# Redesigning a minibinder for a Muribaculaceae tetratricopeptide repeat protein

The target was a tetratricopeptide repeat protein from Muribaculaceae, possibly a single domain of it.

Target sequence: MSIPSHILNLIENNAVDEAIVSLDRFIEESGDSAEAYFQRGKLHWQAGHRREAINDYHRAVDIDSASPAREALRLSMSIMNFYNTDLYNP

Starting binder: SFYVRDPERFLKELLRDLRRRVRNPDIRRFIDEALDKIDRNGLKGLSSYEIAPLASIFMRADPAYYRRKFGLPPNATVLDMRDRIRALVIQSLR

A model of the two together, with the target as the first chain:
Amino acid sequence: MSIPSHILNLIENNAVDEAIVSLDRFIEESGDSAEAYFQRGKLHWQAGHRREAINDYHRAVDIDSASPAREALRLSMSIMNFYNTDLYNP
Amino acid sequence: SFYVRDPERFLKELLRDLRRRVRNPDIRRFIDEALDKIDRNGLKGLSSYEIAPLASIFMRADPAYYRRKFGLPPNATVLDMRDRIRALVIQSLR
């Protein structure tokens, strides 16, 4: 089942906390969705919820190996593990 | 309120500066992709998917320096940086 338009409107309007709550309910009612987990992961990252974002990206990739969450996961892990060795002239 | 005369040029110059500082290939590729989207579509080519990770990268690479460049106070958070970058995108739509 595709993500309802009212949730997509919350995402577009940057209503991050409301969009997360609405996606929680959508997933609970409609079951697992790679797209829903991917969108919730992006929202969690925007909210500063790094662990929750990574968990959602993993869930999305587990459902659909071609999900764009795979690239989001790689990037998020690189940022999470950002150390002096990731800089020139640290 | 924060104002930049040419928000596209301003953000592109800071992204190029960030790219020169960062060694990590996944992060460098992401910055290159963001720059390409700006080159193709202007700042409107950046969505929340680019803006939030870019804010995180700026704040990991050199928080004091990038806070100053974006006109943010010394205690600004990653969320404040995210909001500042989004404000540049919104300004560019006018």

All structures and outcomes here were computed by a prediction model, and none was measured in an assay.

1. By the model's reckoning, the I27W mutant was a much weaker binder than the starting design. Binder Ile27, in helix 2, had nestled against target Ser78, Ile79 and Phe82. Tryptophan kept those neighbours, reached Asp86 and hydrogen bonded to Ser78, but the binder lost contacts at Val22, Asp26 and Tyr49. The bulky ring probably disturbed the surrounding fit.

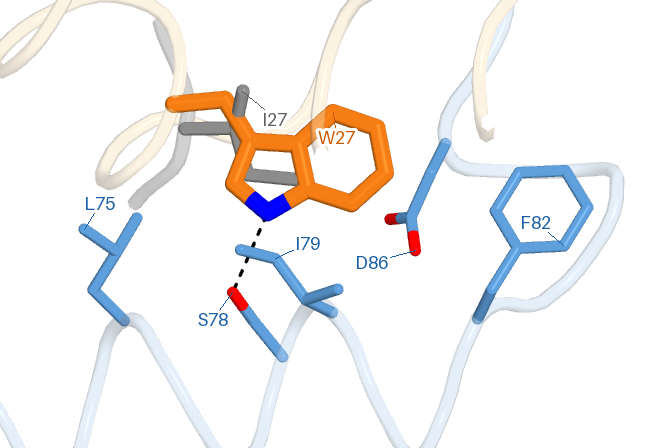
I27W beside target Ser78, Ile79, Phe82 and Asp86, with the old side chain gray, the new one orange and target residues blue. Each close-up shows one of several predicted models, with close polar atoms joined by dashes; a bond that most other predictions lack is treated as absent in the text.

2. In silico, S48N, S56D and A87E together raised affinity for the target. In binder helix 3, Asn48 hydrogen bonded to target Asn14 and leaned on Gln46, both of which serine had only grazed. Asp56 kept serine's hydrogen bond to target Trp45 and added a salt bridge to Arg50. Position 87 made no lasting contact either way. The new polar pairings plausibly helped, though neither was tested alone. All three substitutions were carried forward.

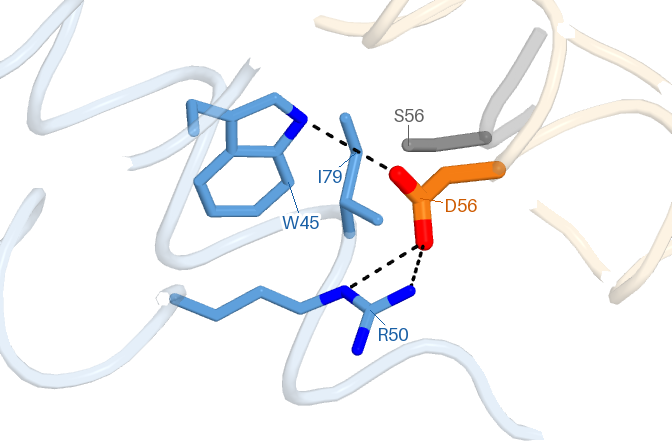
S56D with target Trp45, Arg50 and Ile79.

3. The I27Y mutant's predicted grip on the target was far looser than that of the best design so far. The model could not place it reliably, leaving no new contacts to inspect. Together with I27W, this suggested that the site by target Ser78, Ile79 and Phe82 suited a compact aliphatic side chain better than a large aromatic one.

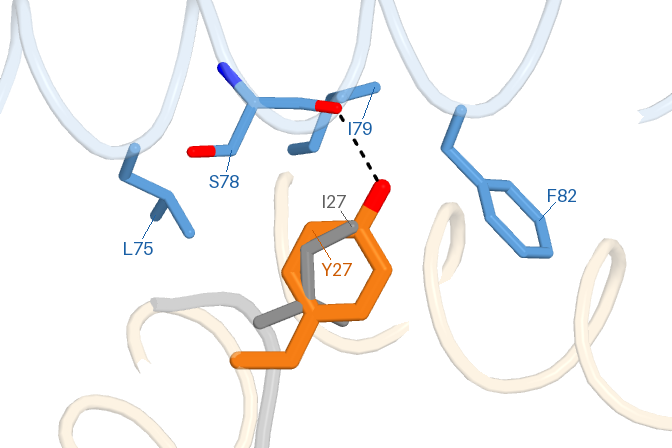
I27Y with target Leu75, Ser78, Ile79 and Phe82.

4. The model rated the mutant carrying N24F, R29P and R60Y a much weaker binder. Binder Asn24 had touched target Asp86, Arg29 had sat near the like-charged Arg74, and Arg60 had hydrogen bonded to the backbone of Ile79. No trustworthy complex emerged. Proline may have disrupted helix 2, or losing Arg60 may have hurt, but the effects could not be separated.

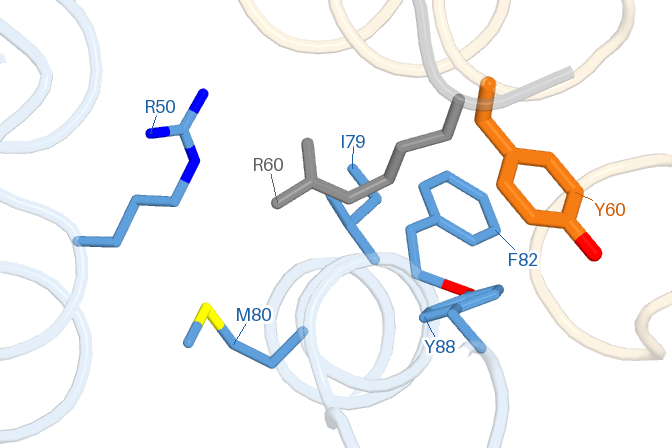
R60Y with target Arg50, Ile79, Met80 and Phe82.

5. Combining R23K, Y49E and A61D lowered computed affinity. The binder's loop residue 23 lost its backbone hydrogen bond to target Asp86. Tyr49 had rested against target Lys42 and Ala72; glutamate formed a salt bridge with Lys42 but gave up Ala72. Asp61 pressed a charge against the target's hydrophobic Phe82. The salt bridge may not have repaid the lost aromatic surface and that awkward pairing.

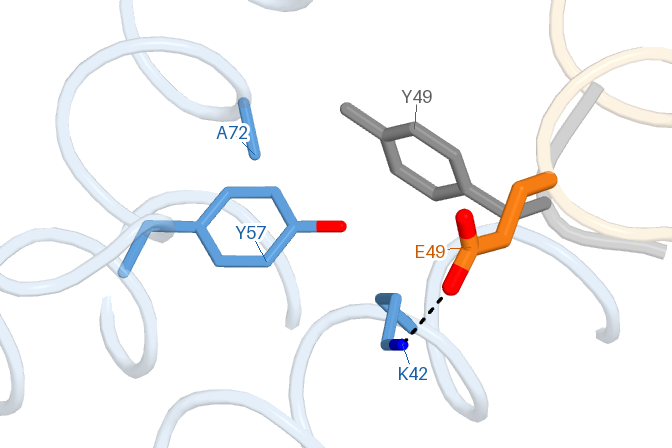
Y49E with target Lys42, Tyr57 and Ala72.

6. With R82Q, the modelled grip was tighter than before. Arginine and glutamine at this position in binder helix 5 both hydrogen bonded to the backbone of target Gln46, so the contacts did not explain the gain. A shorter, neutral side chain may simply have made the same bond at less cost. The substitution was kept.

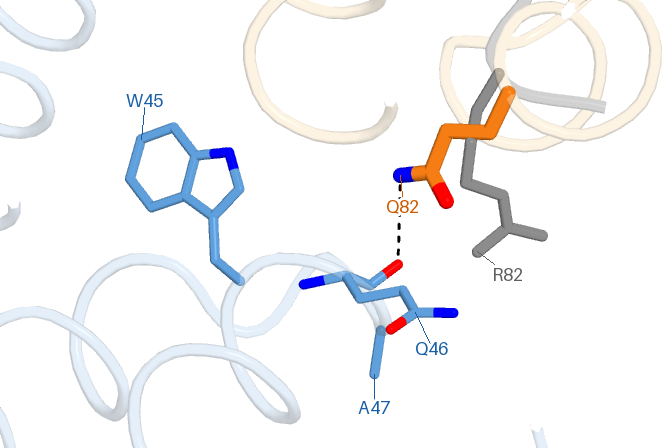
R82Q with target Trp45, Gln46 and Ala47.

7. By the model's estimate, A52V made a much weaker binder than the best design so far. Binder Ala52, in helix 3, had sat against target Gln46, and valine also reached Trp45. Around it, however, binder Asn48 lost Gln46, Pro53 lost Trp45, and Tyr49 traded Ala72 for Phe38. The branched side chain seemed too big for a closely fitting spot.

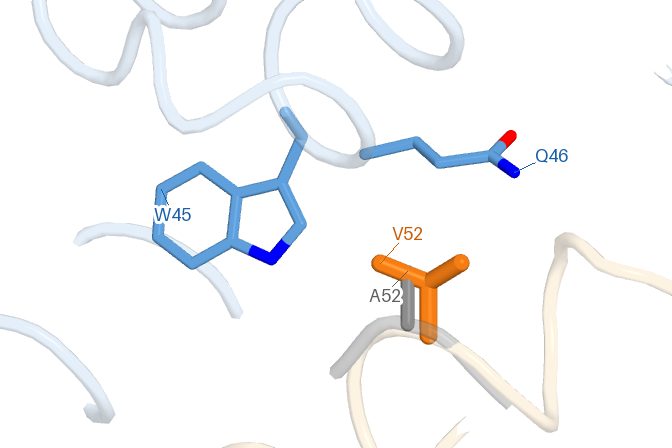
A52V with target Trp45 and Gln46.

8. In silico, N48P, D56A and V78P sharply reduced affinity. Binder Pro48 still touched target Gln46 but lost the hydrogen bond to Asn14. Ala56 could form neither the hydrogen bond to target Trp45 nor the salt bridge to Arg50. Binder position 78 only skimmed Arg50 before and after, though proline there could have strained helix 5. Both the lost polar bonds and the prolines were plausible causes.

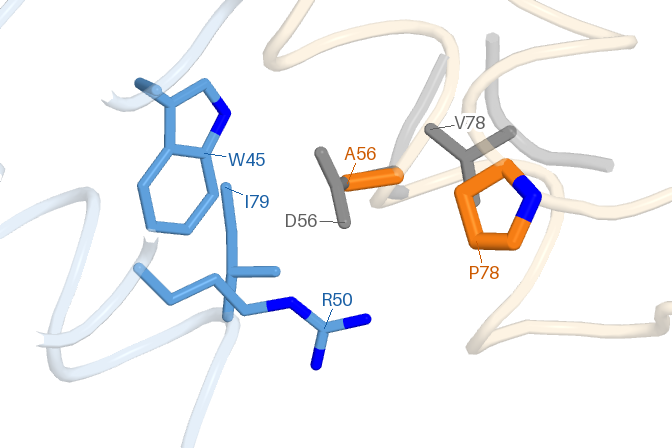
D56A and V78P with target Trp45, Arg50 and Ile79.

9. With R21P, R28A and Q82Y, the predicted hold on the target was far looser. Pro21, in binder helix 1, lost arginine's backbone hydrogen bond to target Tyr88, while position 28 had hardly been involved. Tyr82 lay against target Gln46 and hydrogen bonded to it, but binder Asn48 lost its bond to Asn14 and Pro53 left Trp45. Crowding by tyrosine or backbone strain from proline could have been responsible.

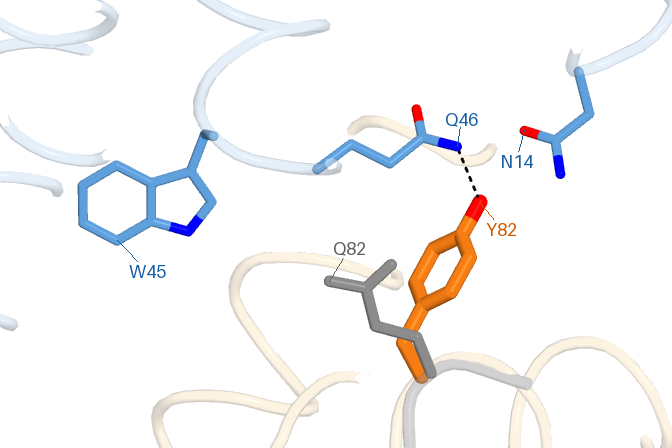
Q82Y with target Asn14, Trp45 and Gln46.

10. The model judged P53F a weaker binder than the best design so far. Binder Pro53, in helix 3, had contacted target Trp45 and Leu75, and phenylalanine extended that reach to Ser76 and Ile79. Elsewhere, binder Asp26 gained a salt bridge to Arg74, Asn48 shifted its packing from Gln46 to Asn14, and Tyr49 lost Ala72. The rigid ring may have fitted poorly despite touching more.

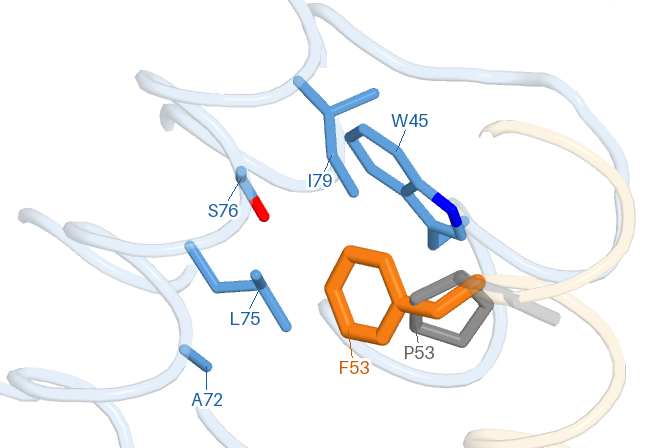
P53F with target Trp45, Leu75, Ser76 and Ile79.

11. R23K alone left computed affinity about the same, and was not kept. Lysine in this binder loop preserved the backbone hydrogen bond to target Asp86 and the contact with Tyr88, and also touched Leu87. This pointed to Y49E, A61D or the combination as the source of mutant 5's decline.

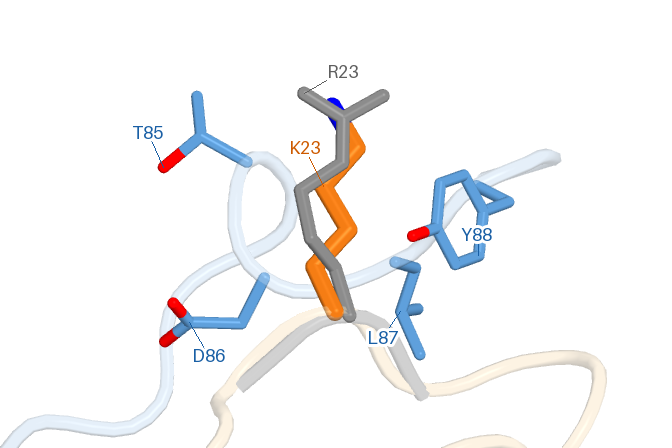
R23K with target Asp86, Leu87 and Tyr88.

12. The R23T mutant's modelled grip was no tighter or looser than before. Threonine kept none of binder Arg23's contacts with target Asp86 and Tyr88, not even the backbone hydrogen bond. Those contacts apparently contributed little, and arginine stayed.

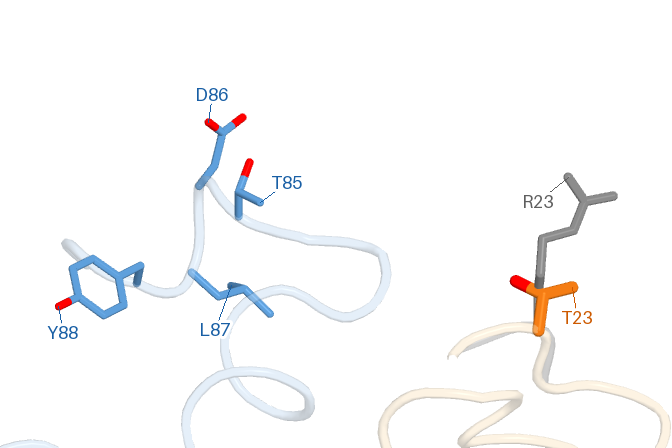
R23T with target Asp86, Leu87 and Tyr88.

13. By the model's reckoning, P53L was a stronger binder than the best design so far. Like proline, leucine lay against target Trp45 and Leu75. Binder Asp26, Asn48 and Tyr49 rearranged as they had with phenylalanine, so those shifts alone could not explain the gain, although this time Tyr49 also reached Trp45. A flexible, medium-sized hydrophobic side chain probably filled the site best. Leu53 was carried forward.

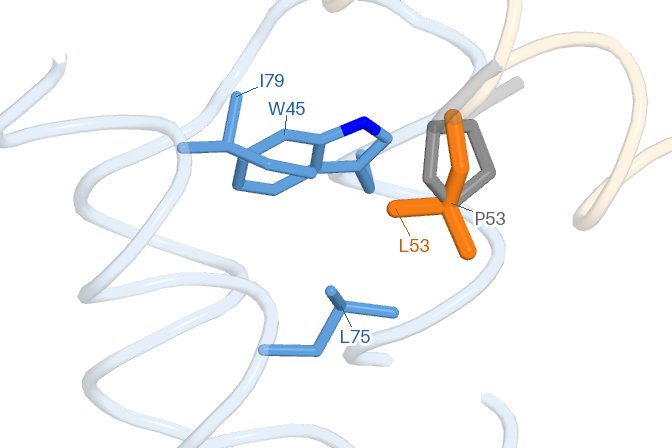
P53L with target Trp45, Leu75 and Ile79.

14. In silico, R23K, I27Y and L53E greatly lowered affinity. The binder shifted on the target, and none of the three positions held a lasting contact. Binder Ile57 also left target Ile79, while Asp26 and Tyr49 lost hydrogen bonds to Ser78 and Tyr57. I27Y had been very damaging alone, and a charge facing target Trp45 and Leu75 may have compounded the harm.

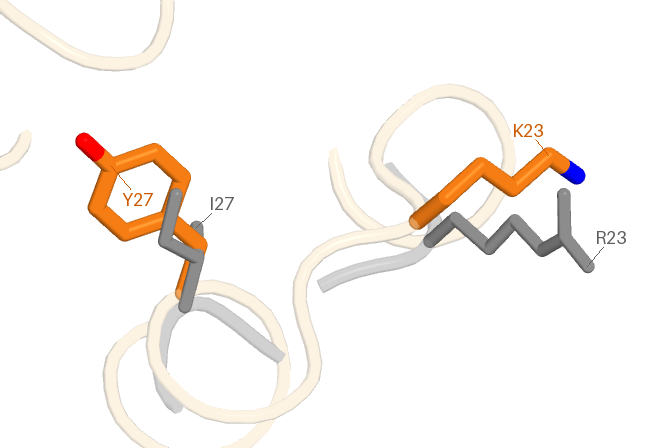
I27Y and R23K, with the old binder overlaid on the new pose and no target residue near enough to be drawn.

15. With L53V, D56N and R60S, the predicted grip loosened. Binder Val53 only brushed target Trp45 and Leu75. Asn56 replaced the salt bridge to target Arg50 with a hydrogen bond and lost the bond to Trp45. Ser60 still touched target Phe82 but no longer engaged Ile79. Each substitution gave something up, so none could be singled out.

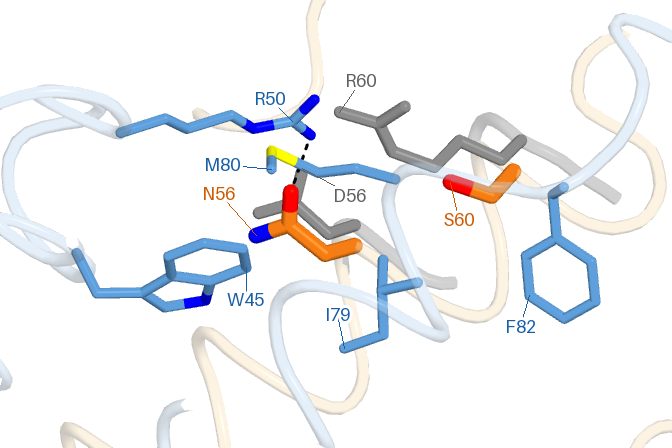
R60S and D56N with target Trp45, Arg50, Ile79 and Phe82.

16. The model rated L79T about as good a binder as the best design so far. Leu79, in binder helix 5, had only skirted target Gln46, Ala47 and Gly48, and threonine made no persistent contact. There was seemingly little to lose at this edge, and leucine was retained.

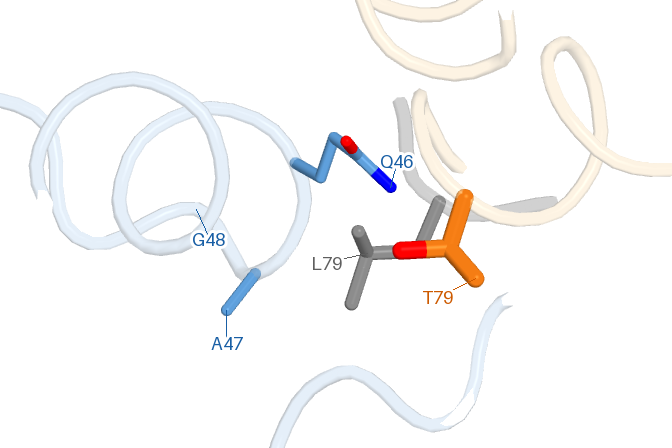
L79T with target Gln46, Ala47 and Gly48.

17. N48H did not appreciably alter computed affinity. By now binder Asn48 simply rested against target Asn14, without its earlier hydrogen bond, and histidine did the same. Either polar side chain appeared adequate, and asparagine stayed.

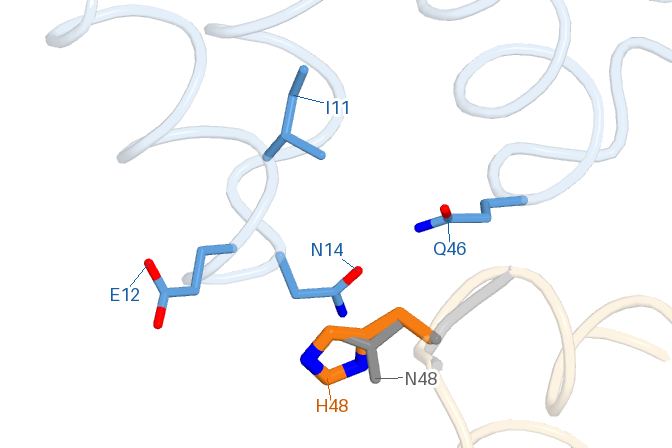
N48H with target Glu12, Asn14 and Gln46.

18. The A61G mutant's predicted hold was much the same as before. Removing the methyl group from this binder position left only a glancing contact with target Phe82, while binder Val22 picked up Leu87. The methyl seemed dispensable, but the substitution was not adopted.

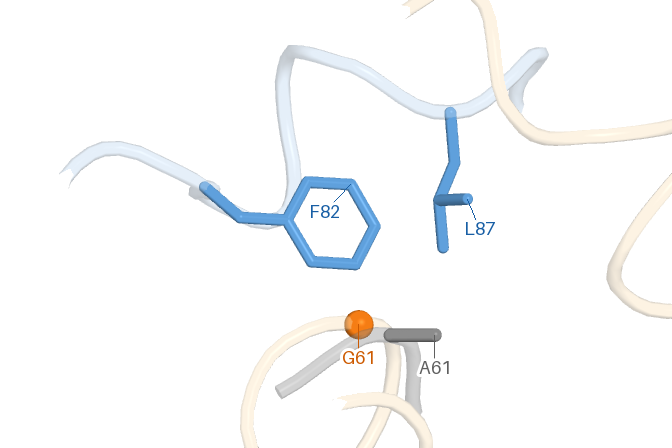
A61G with target Phe82 and Leu87.

19. By the model's estimate, R29K bound about as well as the best design so far. Arg29, in binder helix 2, had formed a salt bridge with target Glu71, whereas lysine found no steady partner. That ion pair was evidently worth little, perhaps because water competed for it. Arginine was retained.

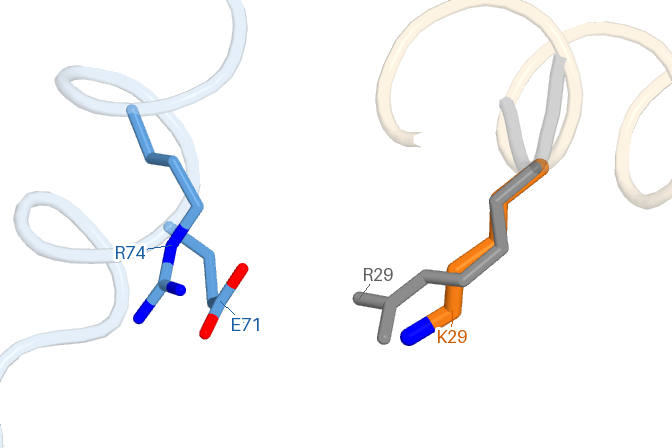
R29K with target Glu71 and Arg74.

The best design overall was mutant 13, carrying S48N, P53L, S56D, R82Q and A87E. It was predicted to bind far better than the starting design, with a confidently modelled interface.

Final binder: SFYVRDPERFLKELLRDLRRRVRNPDIRRFIDEALDKIDRNGLKGLSNYEIALLADIFMRADPAYYRRKFGLPPNATVLDMQDRIRELVIQSLR

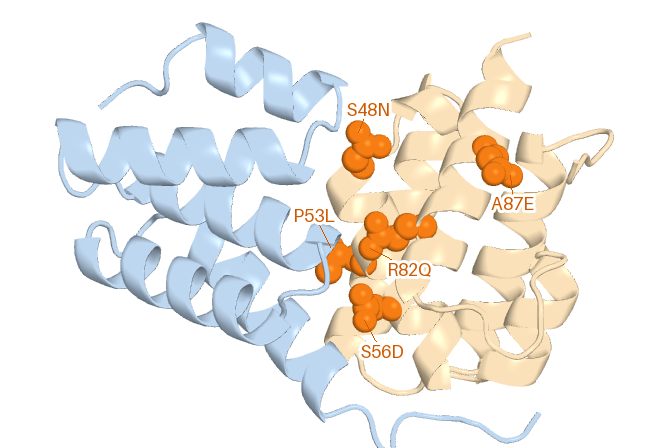
The final complex, with the target pale blue, the binder pale orange and the side chains that differ from the start as orange spheres.

The predictions favored well-fitted aliphatic side chains against the target's hydrophobic surface of Trp45, Leu75, Ile79 and Phe82. That meant isoleucine at binder position 27 and leucine at 53, with a small alanine at 52 facing target Gln46. Binder Phe30 and Ile57 also covered this surface, but were never varied.

Around that core, the predictions favored a neutral glutamine at binder position 82, bonding to the backbone of target Gln46. The best design also had Asp56 pairing with target Trp45 and Arg50, Tyr49 spanning Lys42, Trp45 and Gln46, and Arg60 reaching the backbone of Ile79. Mutants replacing those residues fared worse, though always with other substitutions present. Binder positions 23, 29, 48, 61 and 79 tolerated the single substitutions tried.

The predictions argued most clearly against excess bulk: tryptophan or tyrosine at binder position 27, valine at 52 and phenylalanine at 53. Evidence from combined substitutions also suggested caution with new prolines in helices and with acidic side chains facing the hydrophobic surface. In the model, a close fit served this target better than extra contacts did.